The target is a bacterial Lrp/AsnC family transcriptional regulator.

Target sequence: MDDLDRKIIFCLVGDGRMPYSRIAEESDVAVTTVHQRVKRLIDKGIITGTRVSVDWEKVGLPVTAVVSVETPTSEPMADIAEGLRSIPYVQNCYAVTGEFDLLMTVRARSSAHLGELLDEIRSHAPGRSRTLVVLATYFDARVPPF

Starting minibinder: METLLSLERKDKRGREVKVVLQRNGDTLELTIRMEEGGIRSEVVISAKNDDPEGVRIVRELAAFFAEKAKREYQ

The predicted pose of the binder on its target:
């Protein structure tokens, strides 16, 4: 991955609708070169898709929690995580080191909804769990240097 | 340590639930323990006492689980 590839990725992560002609101008290359590089980055699976950024509070999900759970040793952790995928308010799920086994972010409409979601999560992972309620999001999903 | 809510229910099918809200030092802690057929689960939700929004949410969850326990464990 060269400097042009990094520039393309950085531009498109910041603005997925940036015209390739503008990227080409800023990179001092032909537009066709940018097209070819983007196609290659997609084909290699480096660019995996495009998404919008959403203010979840403004669309009715103002309550955010970070939930850590123990998983039973009798089931593969991947199967438990796949069950948790069925809960659309669970936004991610990571296998982690430490005291707990899975870590997830949950978005809820209210505290009552969060309670229902915690109960639903417990049905998939009935061991211990810890919930941290997010008081404020100062920033997230920032693009690191690469 | 100060207990602010403690509720325990057992139903005829042998299911048990205990909902406890406690202030422990600078932390407000809600613990929900459930047991059925020898399987135990435990949910813990906490907030620092000086986090008014966190305290509010923990208290609301305590009310939610207490009401659920009263409704479902007769």
């Amino acid at each position: 991955m060269d400097d042009l590839d990094r520039k393309i990725i950085f531009c498109l992560v910041g603005d997925g609708r940036m015209p390739y002609s503008r990227i080409a101008e800023e990179s001092d290359v032909a537009v066709t070169t940018v097209h070819q590089r983007v196609k290659r980055l997609i084909d290699k699976g480096i660019i995996t898709g495009t998404r919008v950024s959403v203010d979840w509070e403004k669309v009715g999900l103002p309550v955010t929690a970070v939930v850590s759970v123990e998983t039973p040793t009798s089931e593969p952790m991947a199967d438990i995580a796949e069950g948790l995928r069925s809960i659309p308010y669970v936004q991610n799920c990571y296998a982690v080191t430490g005291e707990f086994d899975l870590l997830m972010t949950v978005r809820a409409r209210s505290s009552a909804h969060l309670g229902e979601l915690l109960d639903e999560i417990r049905s998939h992972a009935p061991g211990r769990s810890r919930t941290l309620v997010v008081l404020a999001t100062y920033f997230d999903a920032r693009v690191p240097p690469f | 340590m100060e207990t602010l809510l403690s509720l325990e229910r057992k139903d005829k099918r042998g299911r048990e639930v205990k909902v406890v809200l406690q202030r422990n030092g600078d932390t407000l802690e809600l613990t929900i323990r459930m047991e059925e057929g020898g399987i135990r689960s435990e949910v813990v939700i906490s907030a620092k006492n000086d986090d008014p929004e966190g305290v509010r949410i923990v208290r609301e969850l305590a009310a939610f689980f207490a009401e659920k326990a009263k409704r479902e464990y007769q």

All structures and binding effects described here are computed rather than measured.

## Mutant 1: position 57

Problem: The starting binder has no reliable placement on the target. Might changing I to Y at position 57, in its helix, be expected to weaken binding?

Solution: No; it should bind better. The binder now docks with Y57 against target V63, V133 and L135, a nonpolar patch that probably suits the large ring. This mutant becomes the template, the best design so far and the base for further mutations.

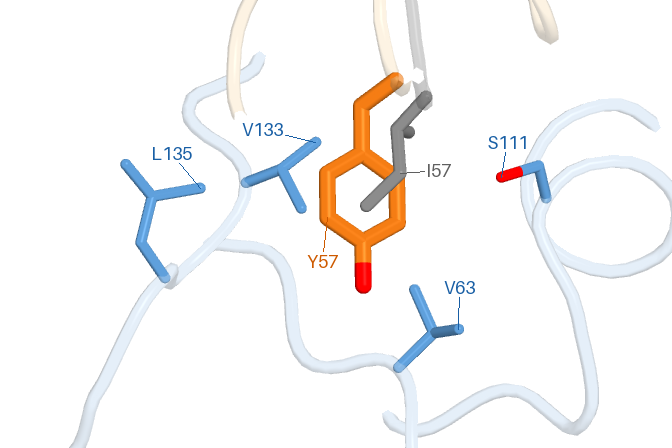
I to Y at position 57 (old side chain gray, new orange), with target V63, S111, V133 and L135 in blue. These views use one predicted model apiece and draw its polar contacts as dashes; only those that persist from model to model count as bonds in the text.

## Mutant 2: position 64

Problem: Binder helix residue F64 rests on target A112, G115 and E116. Is binding lost with F to Q at position 64?

Solution: Yes, predicted binding declines sharply, and no dependable pose remains. Glycine leaves room on the target helix for a flat ring, which flexible, polar glutamine probably cannot replace. F64 stays.

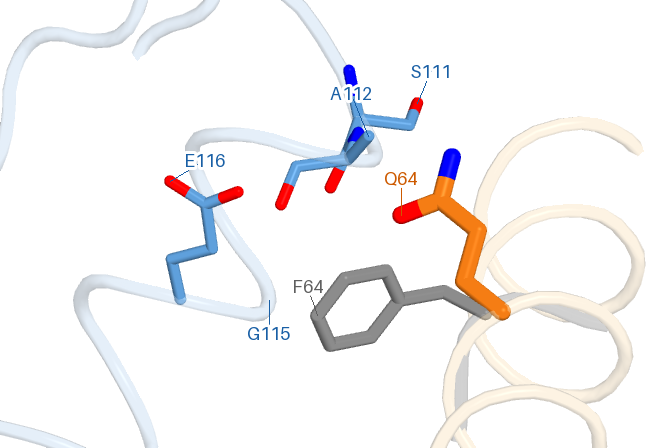
F to Q at position 64, overlaid on the template's pose, with target S111, A112, G115 and E116.

## Mutant 3: position 43

Problem: V43, in the binder's fourth strand, only grazes target S129. Is the interaction likely to be reinforced by V to N at position 43?

Solution: Yes, likely much reinforced. N43 hydrogen-bonds to target S129 and T131, whose hydroxyls plausibly suit an amide better than valine. Binder R40 and E42 gain backbone hydrogen bonds to target G127 and S129 respectively, although E42 leaves target R128. This becomes the template.

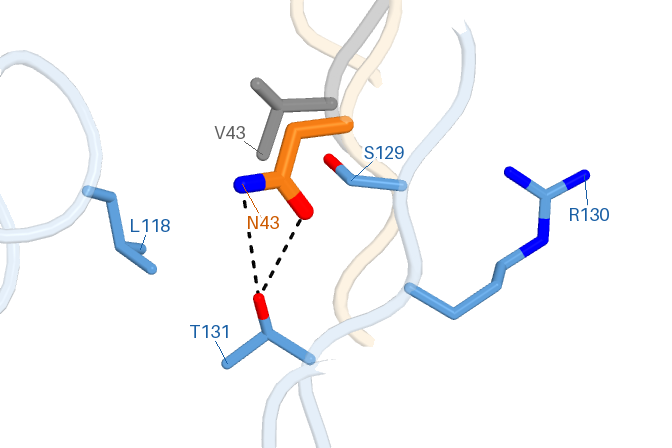
V to N at position 43, with target L118, S129, R130 and T131.

## Mutant 4: position 34

Problem: M34, in the binder's third strand, lies against target R122. Might M to Q at position 34 be expected to give poorer binding?

Solution: No; predicted binding is similar. Q34 keeps the contact and adds a hydrogen bond to R122, while binder S41 loses its packing against target G127, perhaps offsetting the gain. M34 stays.

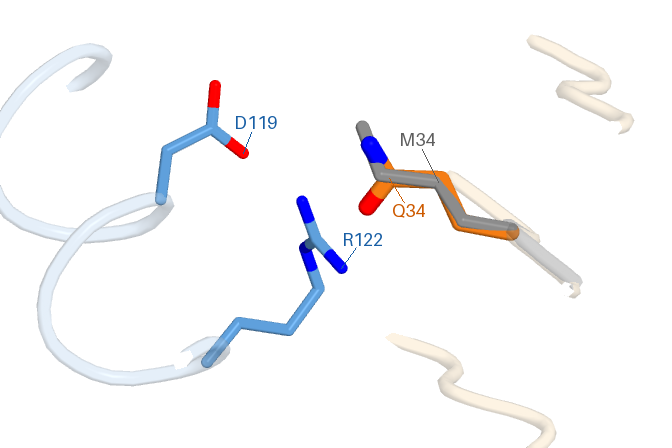
M to Q at position 34, with target D119 and R122.

## Mutant 5: position 33

Problem: R33, in the same binder strand, has no lasting target contact. Is binding lost with R to N at position 33?

Solution: No, it is predicted to be preserved. N33 does not engage the target either, which probably explains why. The template keeps R33.

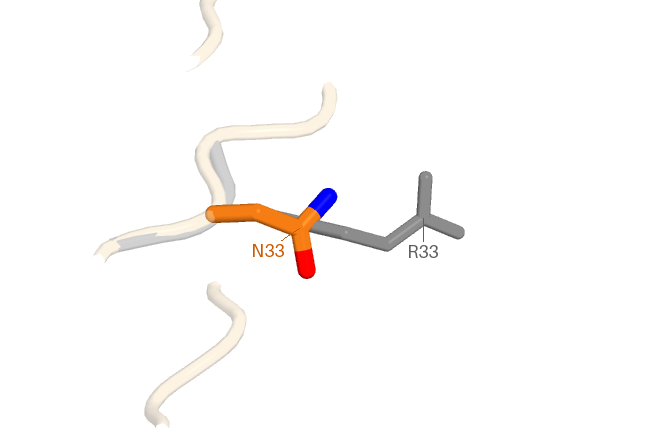
R to N at position 33, with no target residue near enough to draw.

## Mutant 6: position 70

Problem: Binder helix residue K70 makes no consistent target contact. Is K to R at position 70 likely to reinforce the interaction?

Solution: No, it is likely left as is. Arginine keeps the positive charge and likewise finds no steady partner. K70 stays.

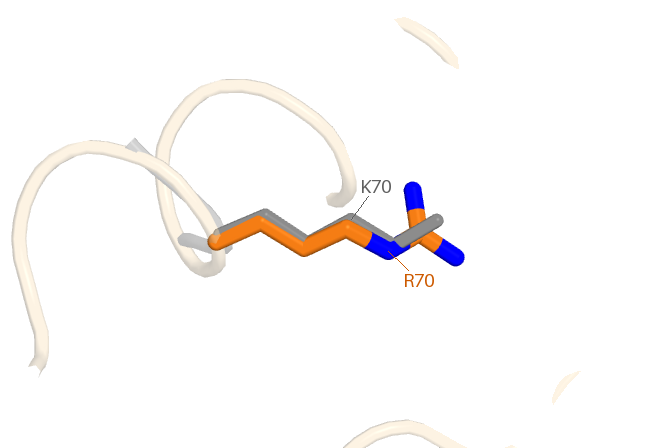
K to R at position 70, with no target residue near enough to draw.

## Mutant 7: position 57

Problem: Binder Y57 covers target V63, V133 and L135. Might reverting Y to I at position 57 be expected to weaken binding?

Solution: Yes, poorer binding is expected. I57 reaches only V133, suggesting it is too small for the patch. Binder D51 settles against target L135, but binder R40 loses its backbone bond to target G127. Y57 stays.

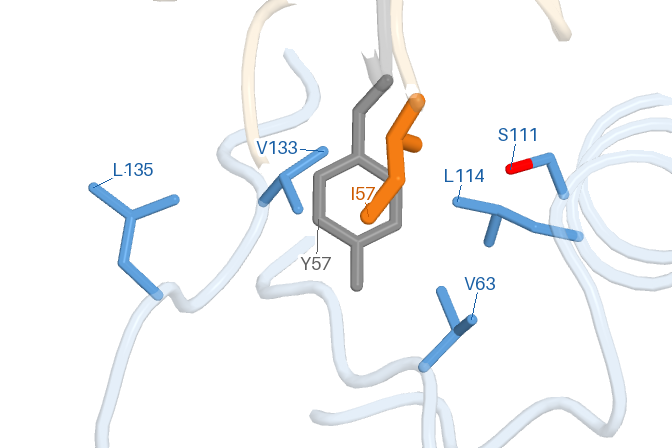
Y to I at position 57, with target V63, V133 and L135.

## Mutant 8: position 65

Problem: Binder helix residue F65 sits against target G115 and L118. Is binding lost with F to W at position 65?

Solution: Yes, modelled binding declines. W65 meets target D119 instead, so the bulkier ring may not fit the nonpolar site. The template keeps F65.

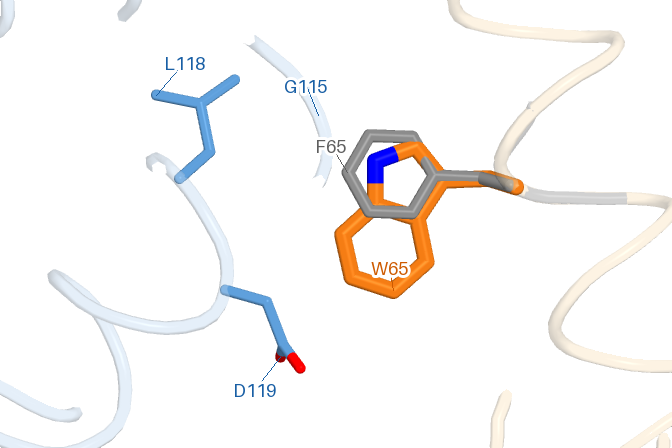
F to W at position 65, with target G115, L118 and D119.

## Mutant 9: positions 42 and 57

Problem: Binder strand residue E42 pairs its backbone with target G127 and S129 and forms a salt bridge with R130. Binder Y57 covers the nonpolar patch. Are E to K at position 42 and Y to K at position 57 together likely to reinforce the interaction?

Solution: No, it is likely severely undermined, and the binder has no reliable placement. K42 may repel target R130, and K57 may bring charge onto the nonpolar patch, but their effects cannot be separated. Neither is kept.

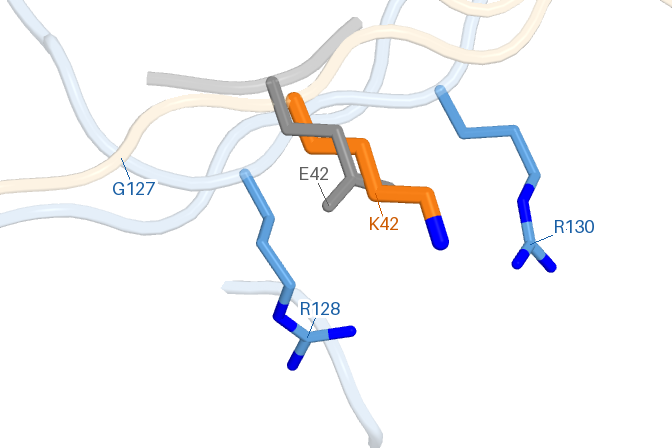
E to K at position 42, with target G127, R128 and R130.

## Mutant 10: positions 40 and 51

Problem: Binder strand residue R40 shares a backbone hydrogen bond with target G127, and binder loop residue D51 brushes target L135. Might R to P at position 40 with D to E at position 51 be expected to weaken binding?

Solution: No; this mutant should bind better. P40 loses that bond and only skims target P126 and G127, while E51 packs against L135. Glutamate's reach or proline's rigidity may help, though neither is tested alone. Both enter the template.

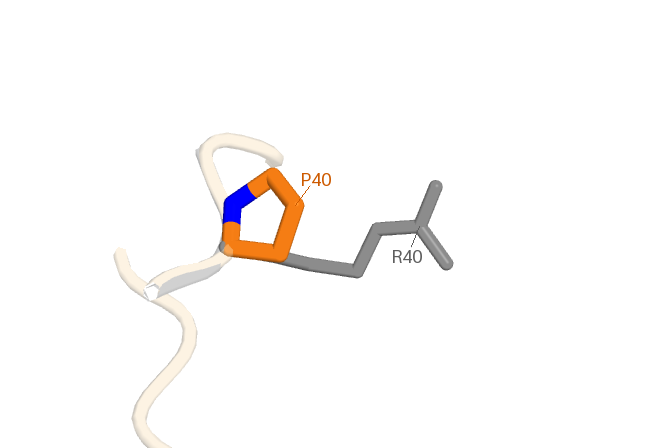
R to P at position 40, with no target residue near enough to draw.

## Mutant 11: positions 53 and 68

Problem: In the binder helix, E53 leans on target L135 and K68 forms a salt bridge with target D119. Is binding lost with E to A at position 53 plus K to L at position 68?

Solution: Yes, predicted binding falls steeply, leaving no trustworthy pose. Alanine has little reach and leucine cannot form a salt bridge, so either or both could be responsible. Neither is kept.

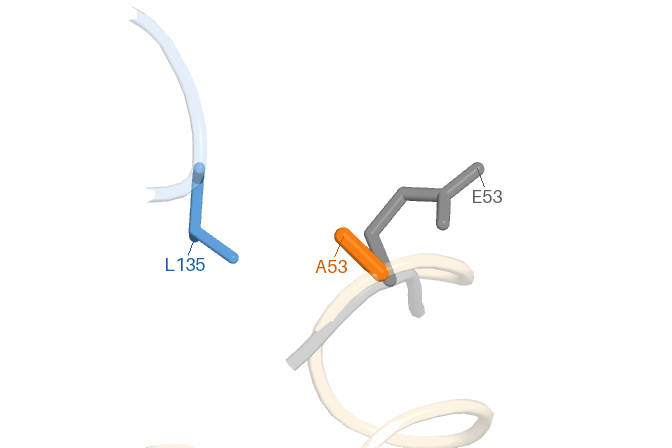
E to A at position 53, overlaid on the template's pose, with target L135.

## Mutant 12: position 51

Problem: Binder E51 rests against target L135. Is E to N at position 51 likely to reinforce the interaction?

Solution: No, it is likely undermined. N51 holds no lasting contact, and binder E42 loses its salt bridge to target R130. Like aspartate, asparagine may be too short to pack well against L135. E51 stays.

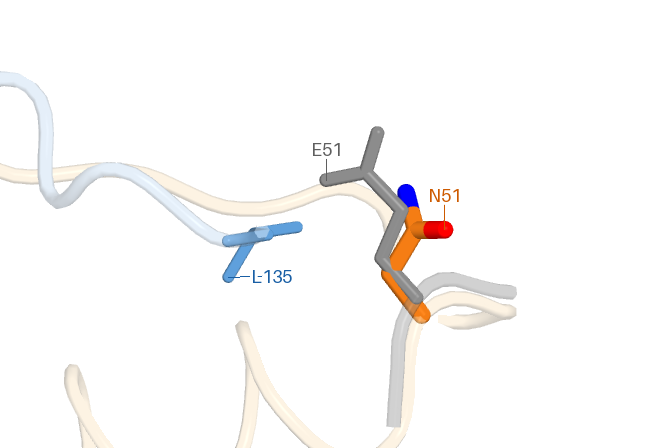
E to N at position 51, with target L135.

## Mutant 13: position 67

Problem: Binder helix residue E67 has no steady target partner. Might E to D at position 67 be expected to give poorer binding?

Solution: No; binding should be similar. D67 keeps the charge and also lacks a partner, so the shortening probably matters little. The template is unchanged.

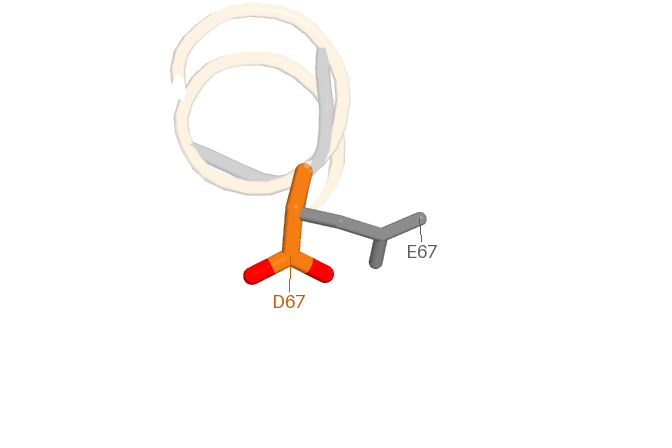
E to D at position 67, with no target residue near enough to draw.

## Mutant 14: position 61

Problem: Binder helix residue L61 presses against target L114. Is binding lost with L to D at position 61?

Solution: Yes, computed binding declines greatly, and the binder no longer docks convincingly. Burying a charge against leucine is probably too costly. L61 stays.

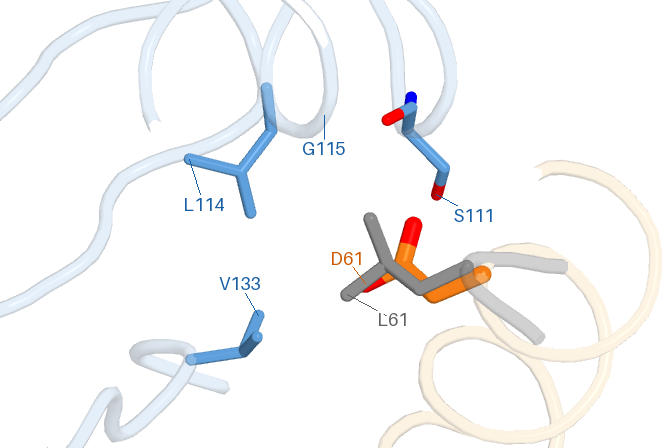
L to D at position 61, with target S111, L114, G115 and V133.

## Mutant 15: position 34

Problem: Binder M34 still touches target R122. With P40 and E51 now in the template, is M to Q at position 34 likely to reinforce the interaction?

Solution: No, it is likely left as is. Q34 again packs against and hydrogen-bonds to R122. Binder E36 now touches target S123 and P126, and binder S41 hydrogen-bonds to the target G127 backbone. These added contacts do not explain the flat result. M34 stays.

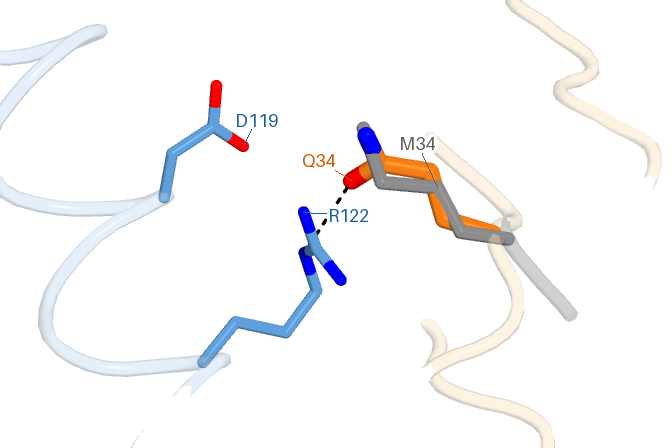
M to Q at position 34, with target D119 and R122.

## Mutant 16: position 64

Problem: Binder F64 spans target A112, G115 and E116. Might F to L at position 64 be expected to weaken binding?

Solution: Yes, much poorer binding is expected. L64 touches only target S111 and A112, and binder L61 loses target L114. Since glutamine also fares badly, the site seems to need the ring's shape as well as its nonpolar character. F64 stays.

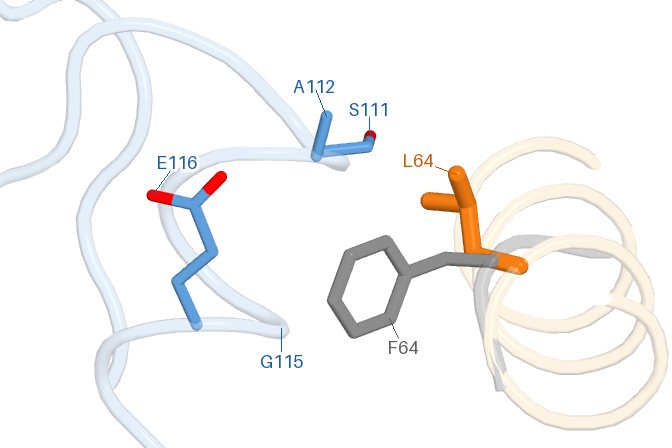
F to L at position 64, with target S111, A112, G115 and E116.

## Mutant 17: position 57

Problem: Binder Y57 lies across target V63, V133 and L135. Is binding lost with Y to R at position 57?

Solution: Yes, predicted binding declines. R57 hydrogen-bonds to target S111 but retains only V133 from the patch. Binder L61 gains contact with S111, while binder E42 loses its salt bridge to target R130. As with isoleucine, incomplete coverage of the patch is the likely cost. Y57 stays.

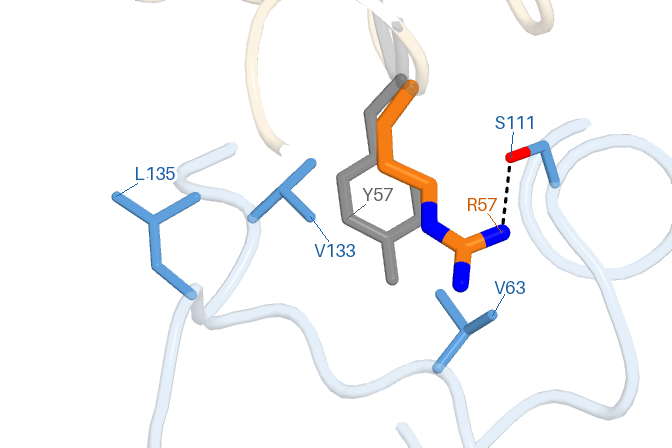
Y to R at position 57, with target V63, S111, V133 and L135.

## What the target wants

The best design overall is mutant 10: METLLSLERKDKRGREVKVVLQRNGDTLELTIRMEEGGIPSENVISAKNDEPEGVRYVRELAAFFAEKAKREYQ

It carries R to P at position 40, V to N at position 43, D to E at position 51 and I to Y at position 57, and is predicted to bind far better than the start.

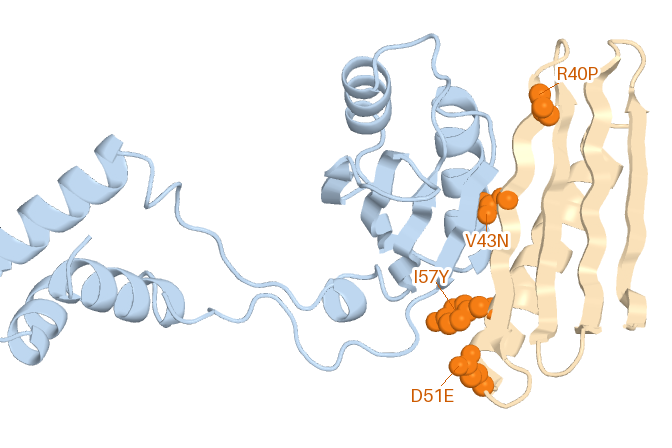
The final complex, with the target pale blue, the binder pale orange and side chains that differ from the start as orange spheres.

The predictions favor a binder strand that pairs with the target backbone at G127, S129 and T131 through positions 42 and 44. An amide at 43 suits the target's hydroxyls, and glutamate at 42 complements target R130.

On the binder helix, they favor tyrosine at 57 over target V63, V133 and L135, leucine at 61 against target L114, and phenylalanines at 64 and 65 around target G115. Binder glutamates at 51 and 53 reach target L135, and lysine at 68 pairs with target D119, although positions 42, 53 and 68 are tested only in double mutants.

They disfavor charge at binder positions 57 and 61, losing the ring at 64, enlarging it at 65, and a shorter side chain at 51. The mutations tried at 33, 34, 67 and 70 make little predicted difference.